Designing a minibinder against a putative restriction endonuclease domain-containing protein from Streptomycetaceae

The starting design is a 71-residue minibinder that pairs its second strand with a target strand and lays its second helix over a largely hydrophobic surface alongside. All structures here, and all verdicts on whether binding rises, falls or holds, are computed rather than measured.

Target sequence: MRARSGRWTADELLDLAEDTHHRVELIGGTLLLSPRESVSHQRAAARLAASLSSRAPTAFEVLEAVNVLVPDGLLIPDLVVADAAAAARAGATLHADDVVVAIEIASPSTKVIDRRTKPGLYAAAGVPHYWRVDLDPAPRLHLGRLAPDGGGYLDRTVGPGGSTALTDPFPLGLDPAALRR

Starting design: RKLTKEEVEEVVKAADEDFEVVEAKNLADGTIIIVIKANPSSSDLSDEELLLKMGRIAAAILQFLKEKKKQ

Structure prediction before any mutation:
């Protein structure tokens, strides 16, 4: 058995996770095994991915459910906006240095972790943007920008019936209602 | 697919005796949370070394779940 440059073999873990229908995240000393997401969750992810991809410059690539390596863990954000060249060279994992936006879409069991724990991990890794998407009771976006001190994210919230136009990471319009049927 | 703390402890000990299980929780939606710590006598691991060992432990737990599925 052979380790690769200080990285464990994601292929072995990925094969087992697929066999058991789990997503596996490593968060410090915590192992999180998550089941497949609901239809409403997958719909929101697909719609947000399409919206981001339609606006993303060629320097960026939008990816769904990829492994992201951070200093204290291995995370699987529902979506990332990544450096396109890095994504083209990547195998089973992306390094956090190549992630511009990490996006988590809430599920009942992961909502607290997404709000309380993951912001610190992504911030410590220097990820410029961390977005959380709530679907229940109505769609809501929490658009986090890394604070100047790197200690966390400064959130801007867009609720149902609202919309917003962003300039970072690139010009795009977001409408929470569009993520739901 | 639920795991008891005792099952997790056996799997973790077999995978790496330098770690012990702090908590094993099964959530209603099927999510499983397992909290593990390094024993004090072996706790000088770098972040990279810890991540490598956690990955191997995760694989062992998934293998156990796969085998339990037959029952």
């Amino acid at each position: 058995m052979r380790a690769r440059s200080g990285r464990w073999t994601a292929d072995e873990l990925l094969d087992l996770a697929e066999d058991t229908h789990h997503r596996v995240e490593l968060i410090g000393g915590t192992l999180l095994l998550s089941p497949r997401e609901s239809v409403s969750h997958q719909r929101a992810a697909a719609r947000l991915a399409a919206s981001l991809s339609s606006r993303a410059p060629t320097a960026f690539e939008v990816l769904e459910a990829v492994n992201v390596l951070v200093p204290d863990g291995l995370l699987i954000p529902d979506l990332v906006v990544a450096d396109a060249a890095a994504a083209a060279r990547a195998g089973a994992t992306l390094h956090a240095d190549d992630v511009v936006v990490a996006i988590e879409i809430a599920s009942p069991s992961t909502k607290v972790i997404d709000r309380r724990t993951k912001p610190g991990l992504y911030a410590a890794a220097g990820v410029p943007h961390y977005w959380r998407v709530d679907l229940d009771p109505a769609p809501r976006l929490h658009l986090g920008r890394l604070a100047p001190d790197g200690g966390g994210y400064l959130d801007r919230t867009v609720g149902p019936g609202g919309s917003t136009a962003l300039t970072d990471p690139f010009p795009l319009g977001l409408d929470p209602a569009a993520l739901r049927r | 697919r639920k795991l008891t703390k005792e099952e997790v402890e056996e799997v973790v000990k077999a995978a790496d005796e330098d770690f012990e299980v702090v908590e094993a929780k099964n959530l209603a939606d099927g999510t499983i949370i397992i909290v593990i710590k390094a024993n004090p006598s072996s706790s000088d691991l770098s972040d990279e070394e810890l991540l490598l060992k956690m990955g191997r432990i995760a694989a062992a737990i998934l293998q156990f779940l796969k085998e339990k599925k037959k029952q």

Binder Ile32, Ile34 and Ile36 make backbone hydrogen bonds with target Leu33, Leu31 and Gly29, respectively. Each round alters the running best, initially this design, and is compared with it. Substitutions are always in the binder, and target residues are labelled as such.

Round 1 tries L51Y/A59D in the helix. Leu51 rests on target Leu26 and Gly73, while Ala59 grazes target Leu13 and Leu16. The pair is predicted to impair binding severely. Tyr51 reaches target Ala10, Leu26 and Leu74, but Asp59 lies against target Trp8 and Leu16, probably a costly place for a charge.

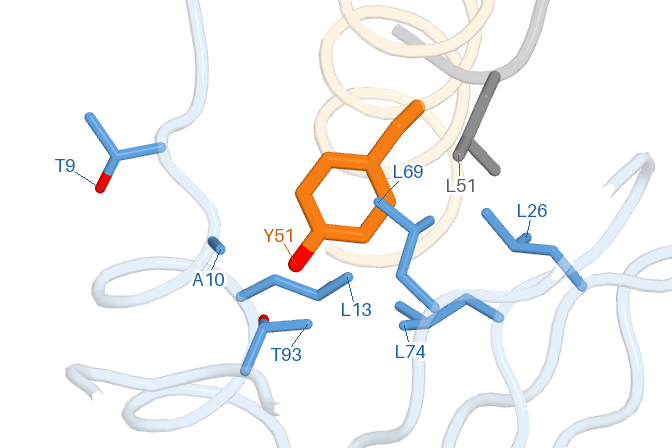
L51Y near target Ala10, Leu26 and Leu74, with the old side chain gray, the new one orange and target residues blue. Each close-up shows one of several predicted models, with close polar atoms joined by dashes; only those that persist from model to model count as bonds in the text.

Round 2 makes R1Q/I32M/A58T/L65A. Arg1 hydrogen-bonds to the backbone of target Thr20, Ile32 and Ala58 touch target Leu33 and Leu31 respectively, and Leu65 is peripheral. A weaker binder is expected. Thr58 adds target Leu13, but Gln1 loses its hold and Met32 keeps only the backbone bond, losses that may outweigh the gain.

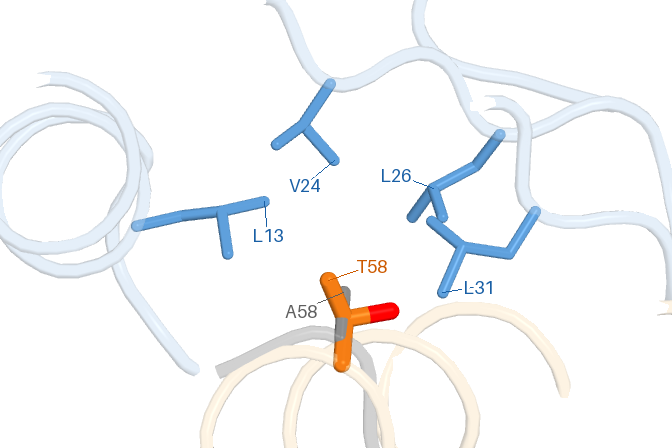
A58T with target Leu13, Val24, Leu26 and Leu31.

Round 3, Q63F/K69Q, changes a glutamine that brushes target Leu16 and a lysine with no lasting contact. Both together are predicted to be tolerated, leaving the running best in place. Phe63 meets target Trp8 and Leu16, without evident benefit.

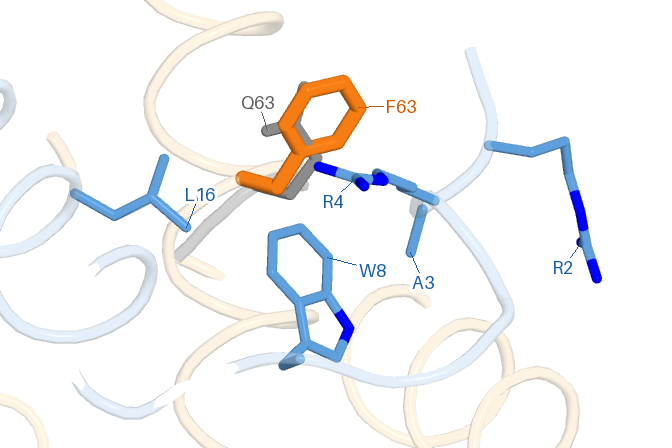
Q63F with target Trp8 and Leu16.

Round 4 tests I33V/L62Q. Ile33 lies on target Leu32, and Leu62 on target Leu16, Ala17 and Val24. This is predicted to destabilize the complex greatly. Val33 keeps its contact and Gln62 hydrogen-bonds to target Thr20, likely poor compensation for putting an amide in a nonpolar site.

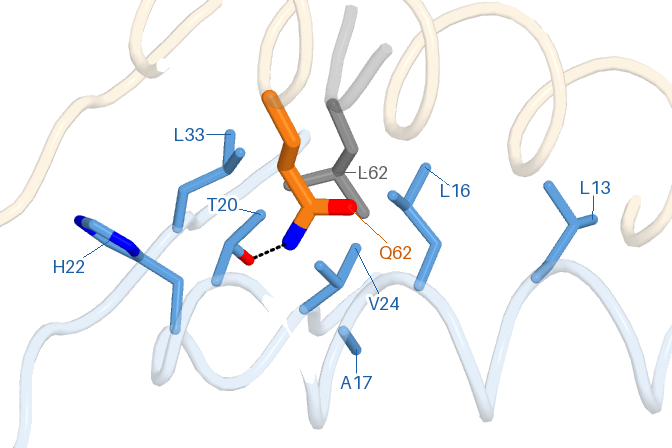
L62Q with target Ala17, Thr20 and Val24.

Round 5 combines D29N/L51Y. Asp29, in a loop, hydrogen-bonds to target Ser109, and Leu51 touches target Leu26 and Gly73. Binding is predicted to suffer. Asn29 retains the bond and Tyr51 meets target Ala10, Leu69 and Leu74, so the contacts offer no clear explanation.

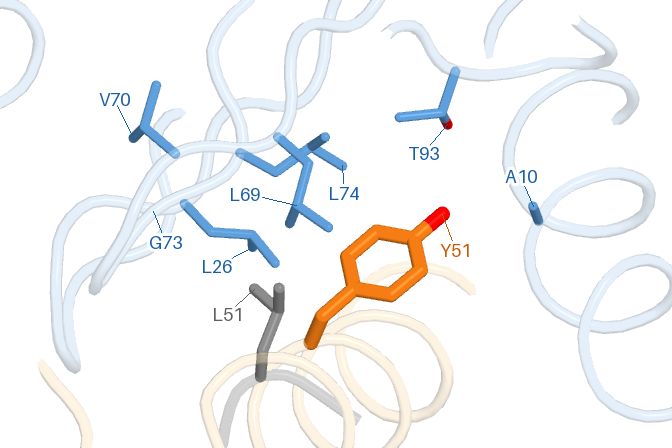
L51Y with target Ala10, Leu69 and Leu74.

Round 6 introduces R1L/L27I/I34L/L51E, replacing residues that touch target His22, Ser109, Leu31 and Leu26, respectively. The variant is expected to bind more weakly. Leu34 preserves the strand pairing, but Ile27 loosens, and Leu1 and Glu51 make no stable contact. A carboxylate probably suits the leucines around position 51 poorly.

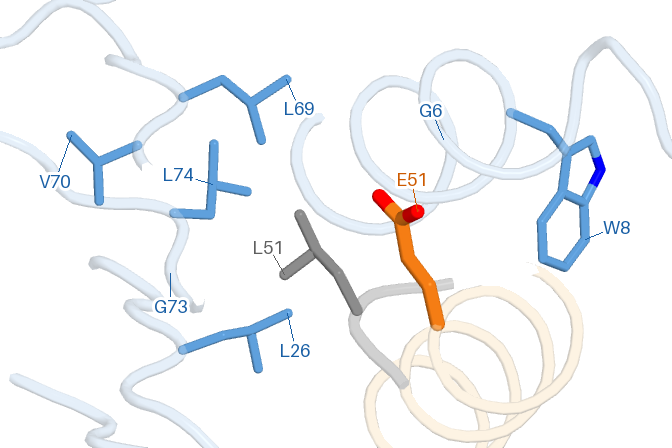
L51E near target Leu26, Leu69 and Leu74.

Round 7 is T31F/L51D/M54I/L65K. Thr31 touches target Leu32 and hydrogen-bonds to target Ser109, Leu51 covers target Leu26, Met54 lies on target Gly29 and Leu31, and Leu65 skims the edge. The set is predicted to be highly damaging. No reliable binding pose emerges, so the cause cannot be traced.

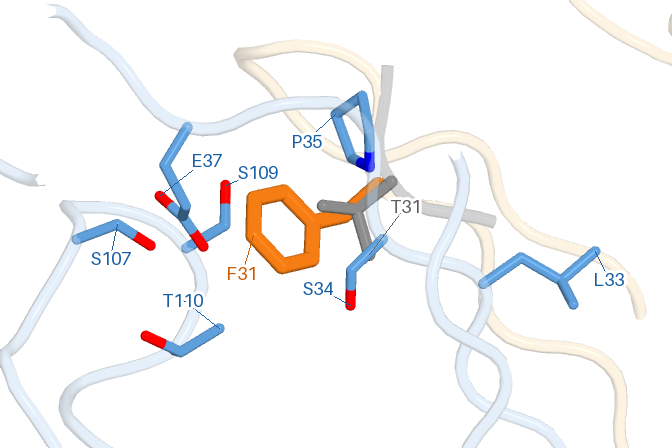
T31F near target Leu33, Ser34 and Ser109.

Round 8 tries G30F/E48Y. Gly30 sits loosely by target Pro35, and Glu48 hydrogen-bonds to the backbone of target Gly6. A much weaker binder is expected. Neither ring finds a firm contact, and replacing glycine may strain the start of the binder strand.

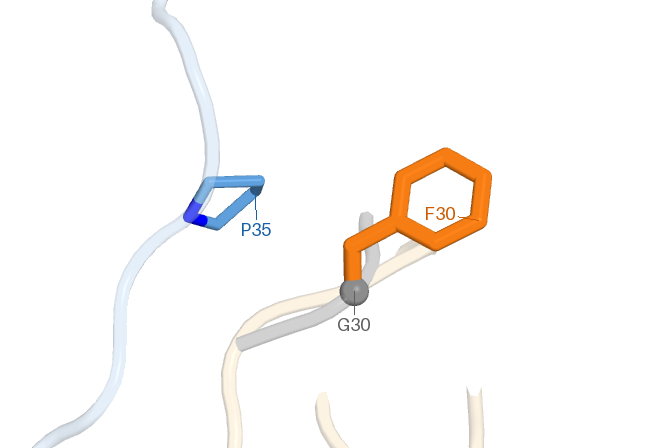
G30F beside target Pro35.

Round 9 makes E48A/A59M, changing the glutamate bonded to target Gly6 and the alanine that grazes target Leu13 and Leu16. The pair is predicted to improve binding and becomes the running best. Ala48 gives up the bond, while Met59 settles against target Glu12, Leu13 and Leu16. Its flexible, nonpolar chain plausibly fills space that alanine left empty.

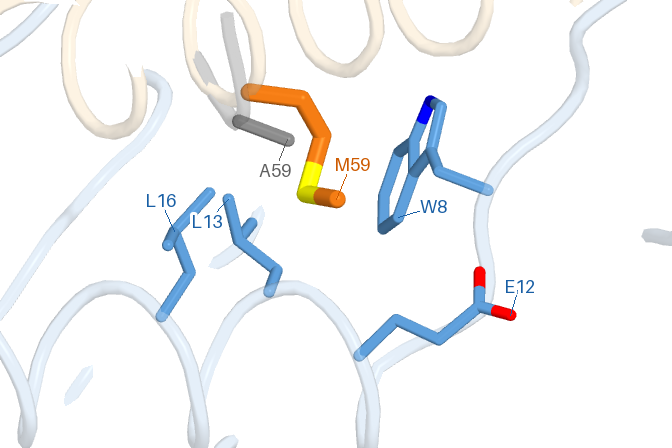
A59M with target Glu12, Leu13 and Leu16.

Round 10 tests D29S/I32L/A48F/L52A. Asp29 bonds to target Ser109, Ile32 pairs with target Leu33, Ala48 hardly touches the target, and Leu52 now meets target Arg7 and Trp8. The prediction is a sharply destabilized complex. Leu32 keeps its contacts and Phe48 finds target Met1, but Ser29 loses the hydrogen bond and Ala52 the side-chain packing, either of which could matter.

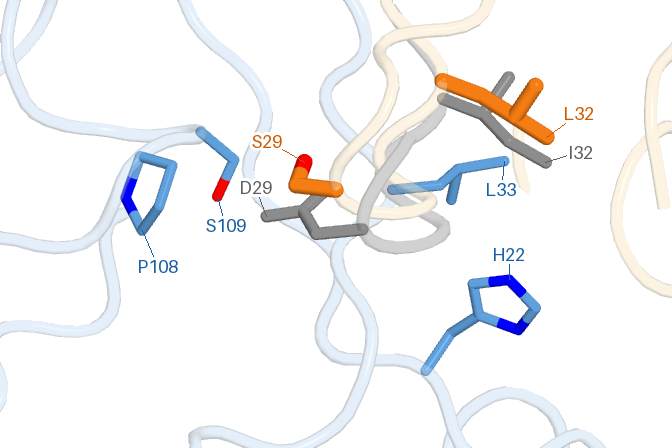
I32L and D29S with target Leu33 and Ser109.

Round 11 introduces G30I/I32L/L50R/K66E. Gly30 and Ile32 lie by target Pro35 and Leu33, Leu50 touches target Gly28, and Lys66 forms a salt bridge with target Asp19. These substitutions are predicted to impair binding heavily. Ile30 presses on target Pro35, Arg50 disengages, and the salt bridge disappears. Binder Asp29 also loses its hydrogen bond, suggesting a disturbed turn.

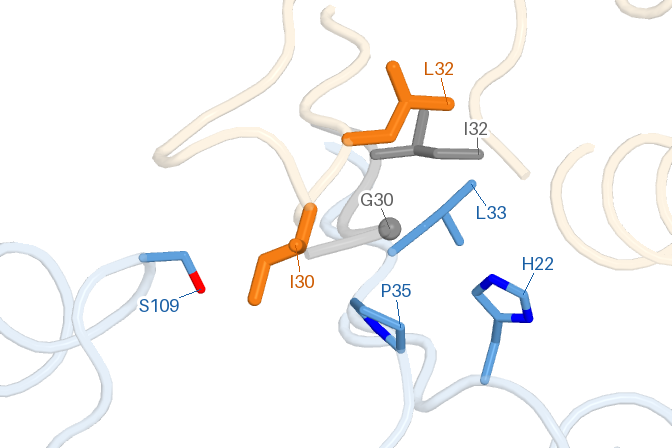
I32L and G30I with target Leu33 and Pro35.

Round 12 is L51A/R56Q/L62Q/Q63A, all in the helix. Leu51 contacts target Leu26, Arg56 target Gly6, and Leu62 target Leu16, Ala17 and Leu33, while Gln63 is marginal. Far weaker binding is expected. Ala51 scarcely reaches the target and Gln62 again bonds to target Thr20, so lost hydrophobic packing is a likely cause.

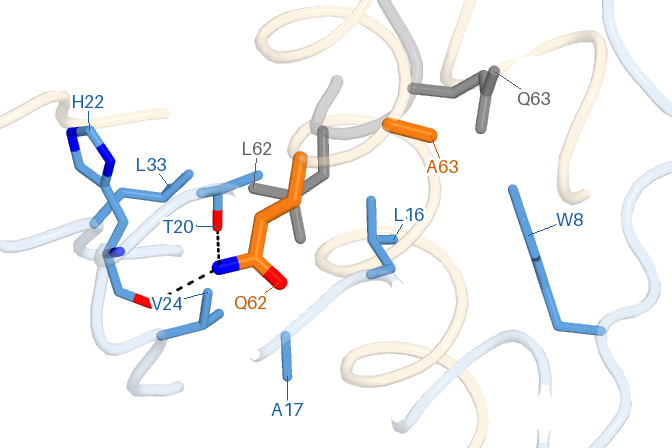
L62Q and Q63A with target Leu16, Thr20 and Val24.

Round 13 tries M59F/K66S. Met59 lies on target Glu12, Leu13 and Leu16, and Lys66 pairs with target Asp19. The change is predicted to be damaging. Phe59 keeps those contacts and adds target Trp8, but Ser66 cannot form the salt bridge. That loss or the ring's rigidity could be responsible.

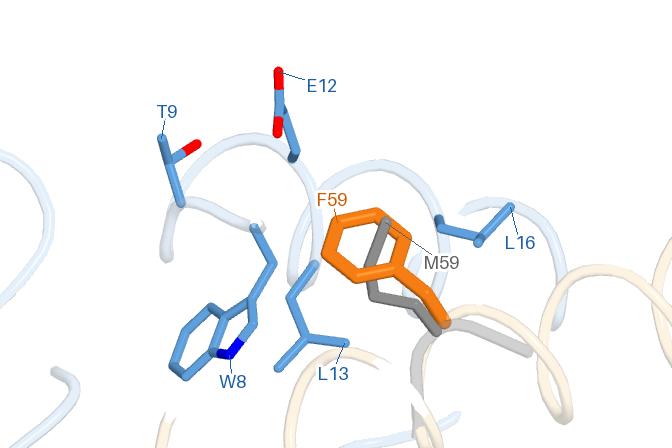
M59F with target Trp8, Glu12, Leu13 and Leu16.

Round 14 combines I36L/L51R/G55L/R56K. Ile36 bonds to target Gly29, Leu51 touches target Leu26 and Gly73, Gly55 lies loosely over target Trp8, Leu13 and Leu26, and Arg56 meets target Gly6. This set is predicted to stabilize the complex and is carried forward.

The binder shifts, and Leu55 nestles among target Ala10, Leu13, Leu14, Leu26 and Leu74. Arg51 extends along target Leu26, Leu69 and Leu74, Leu36 adds target Leu31, and Lys56 makes only slight contact. Filling the hydrophobic hollow above glycine is an attractive explanation, though no substitution is tested alone.

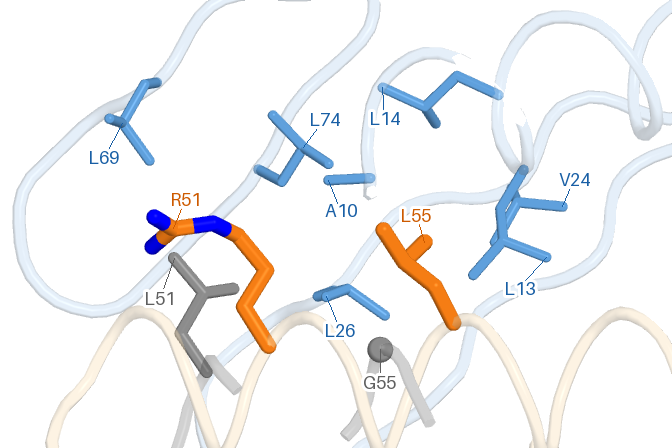
L51R and G55L with target Leu13, Leu14, Leu26, Leu69 and Leu74.

Round 15 makes V35G/L52M/M59V/Q63F. Val35 and Gln63 have little or no target contact, Leu52 now lies on target Thr9 and Ala10, and Met59 on target Leu13, Leu16 and Ala17. The combination is predicted to be tolerated, and the running best stands. Met52 gains target Leu13 and Phe63 gains target Leu16 and Thr20, while Val59 loses target Ala17, so the effects may cancel.

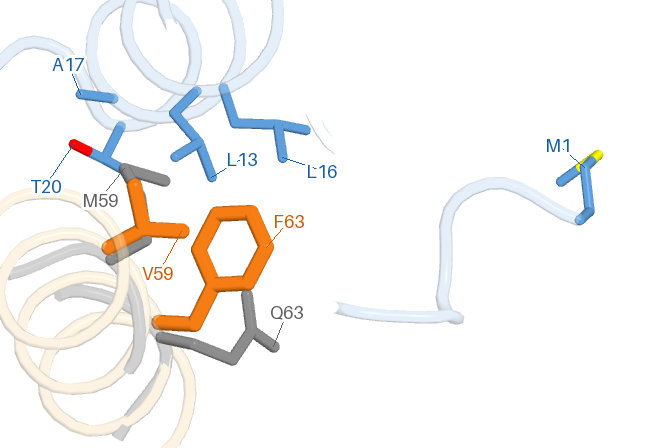
M59V and Q63F with target Leu13, Leu16 and Thr20.

Round 16 tests L27H/R51M/L55D/L65K. Leu27 touches target Ser109, Arg51 and Leu55 share target Leu26 and Leu74, and Leu65 brushes target His22. Binding is predicted to be severely impaired. His27 and Lys65 contact much as before and Met51 keeps target Leu69 and Leu74, but Asp55 loses all of leucine's packing. A charge facing this hollow is the likeliest cause.

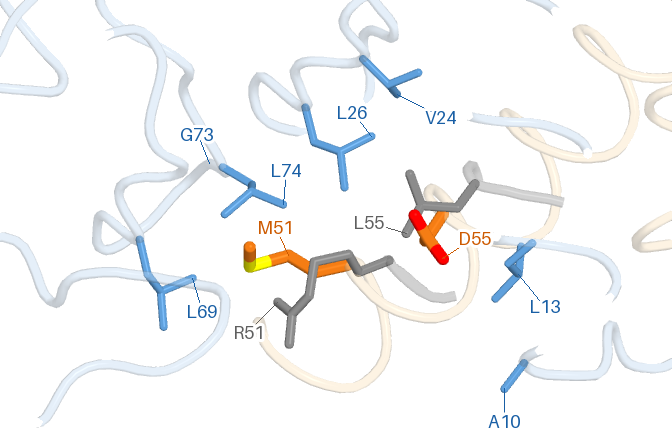
R51M and L55D with target Leu13, Leu26, Leu69 and Leu74.

Round 17 introduces L52I/L62R. Leu52 rests on target Thr9 and Ala10, and Leu62 now on target Thr20, His22 and Leu33. The result is expected to be a weaker binder. Ile52 disengages, while Arg62 bonds to the backbone of target His22 but leaves target Leu33. As with glutamine, a polar bond seems not to replace leucine's fit.

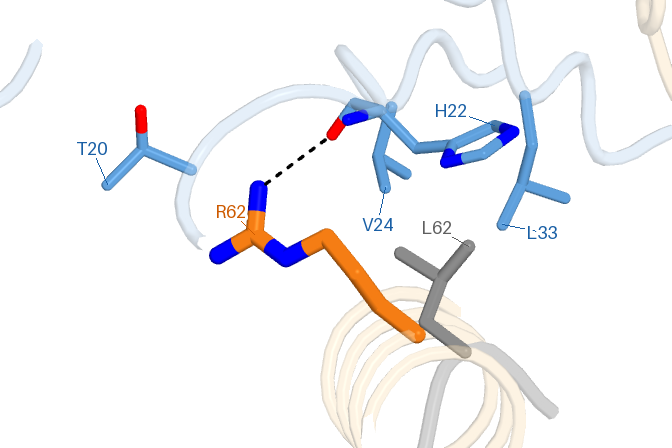
L62R with target Thr20, His22, Val24 and Leu33.

The overall best is the round 14 design, carrying I36L/E48A/L51R/G55L/R56K/A59M. It is expected to be a much stronger binder than the start, and its interface is modelled with confidence.

Final design: RKLTKEEVEEVVKAADEDFEVVEAKNLADGTIIIVLKANPSSSDLSDAELRLKMLKIAMAILQFLKEKKKQ

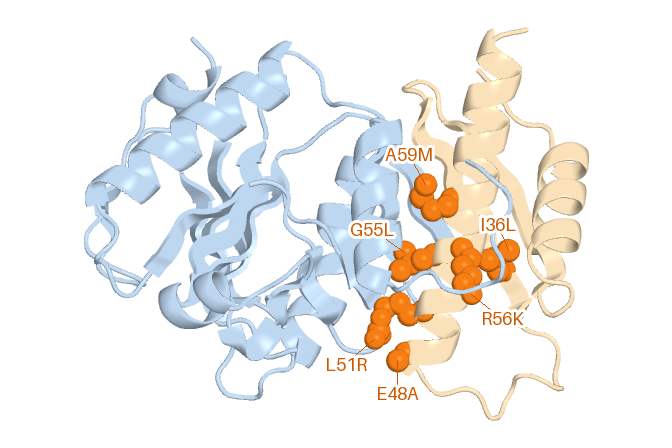
The final complex, with the target pale blue, the binder pale orange and side chains that differ from the start as orange spheres.

For this target, the predictions favor backbone pairing through binder positions 32, 34 and 36, with aliphatic side chains over target Leu31 and Leu33. Nearby, they favor keeping Gly30, along with Asp29 and Thr31 as hydrogen-bond partners for target Ser109. On the helix, they favor leucine at 55 in the hollow around target Leu13, Leu26 and Leu74, methionine at 54 and 59, leucine at 52 and 62, and a long chain such as arginine at 51. Designs with acidic residues at 51, 55 or 59, tyrosine at 51, polar residues at 62, or bulk at 30 or 48 all fare worse in the predictions, although each of these comes with other substitutions.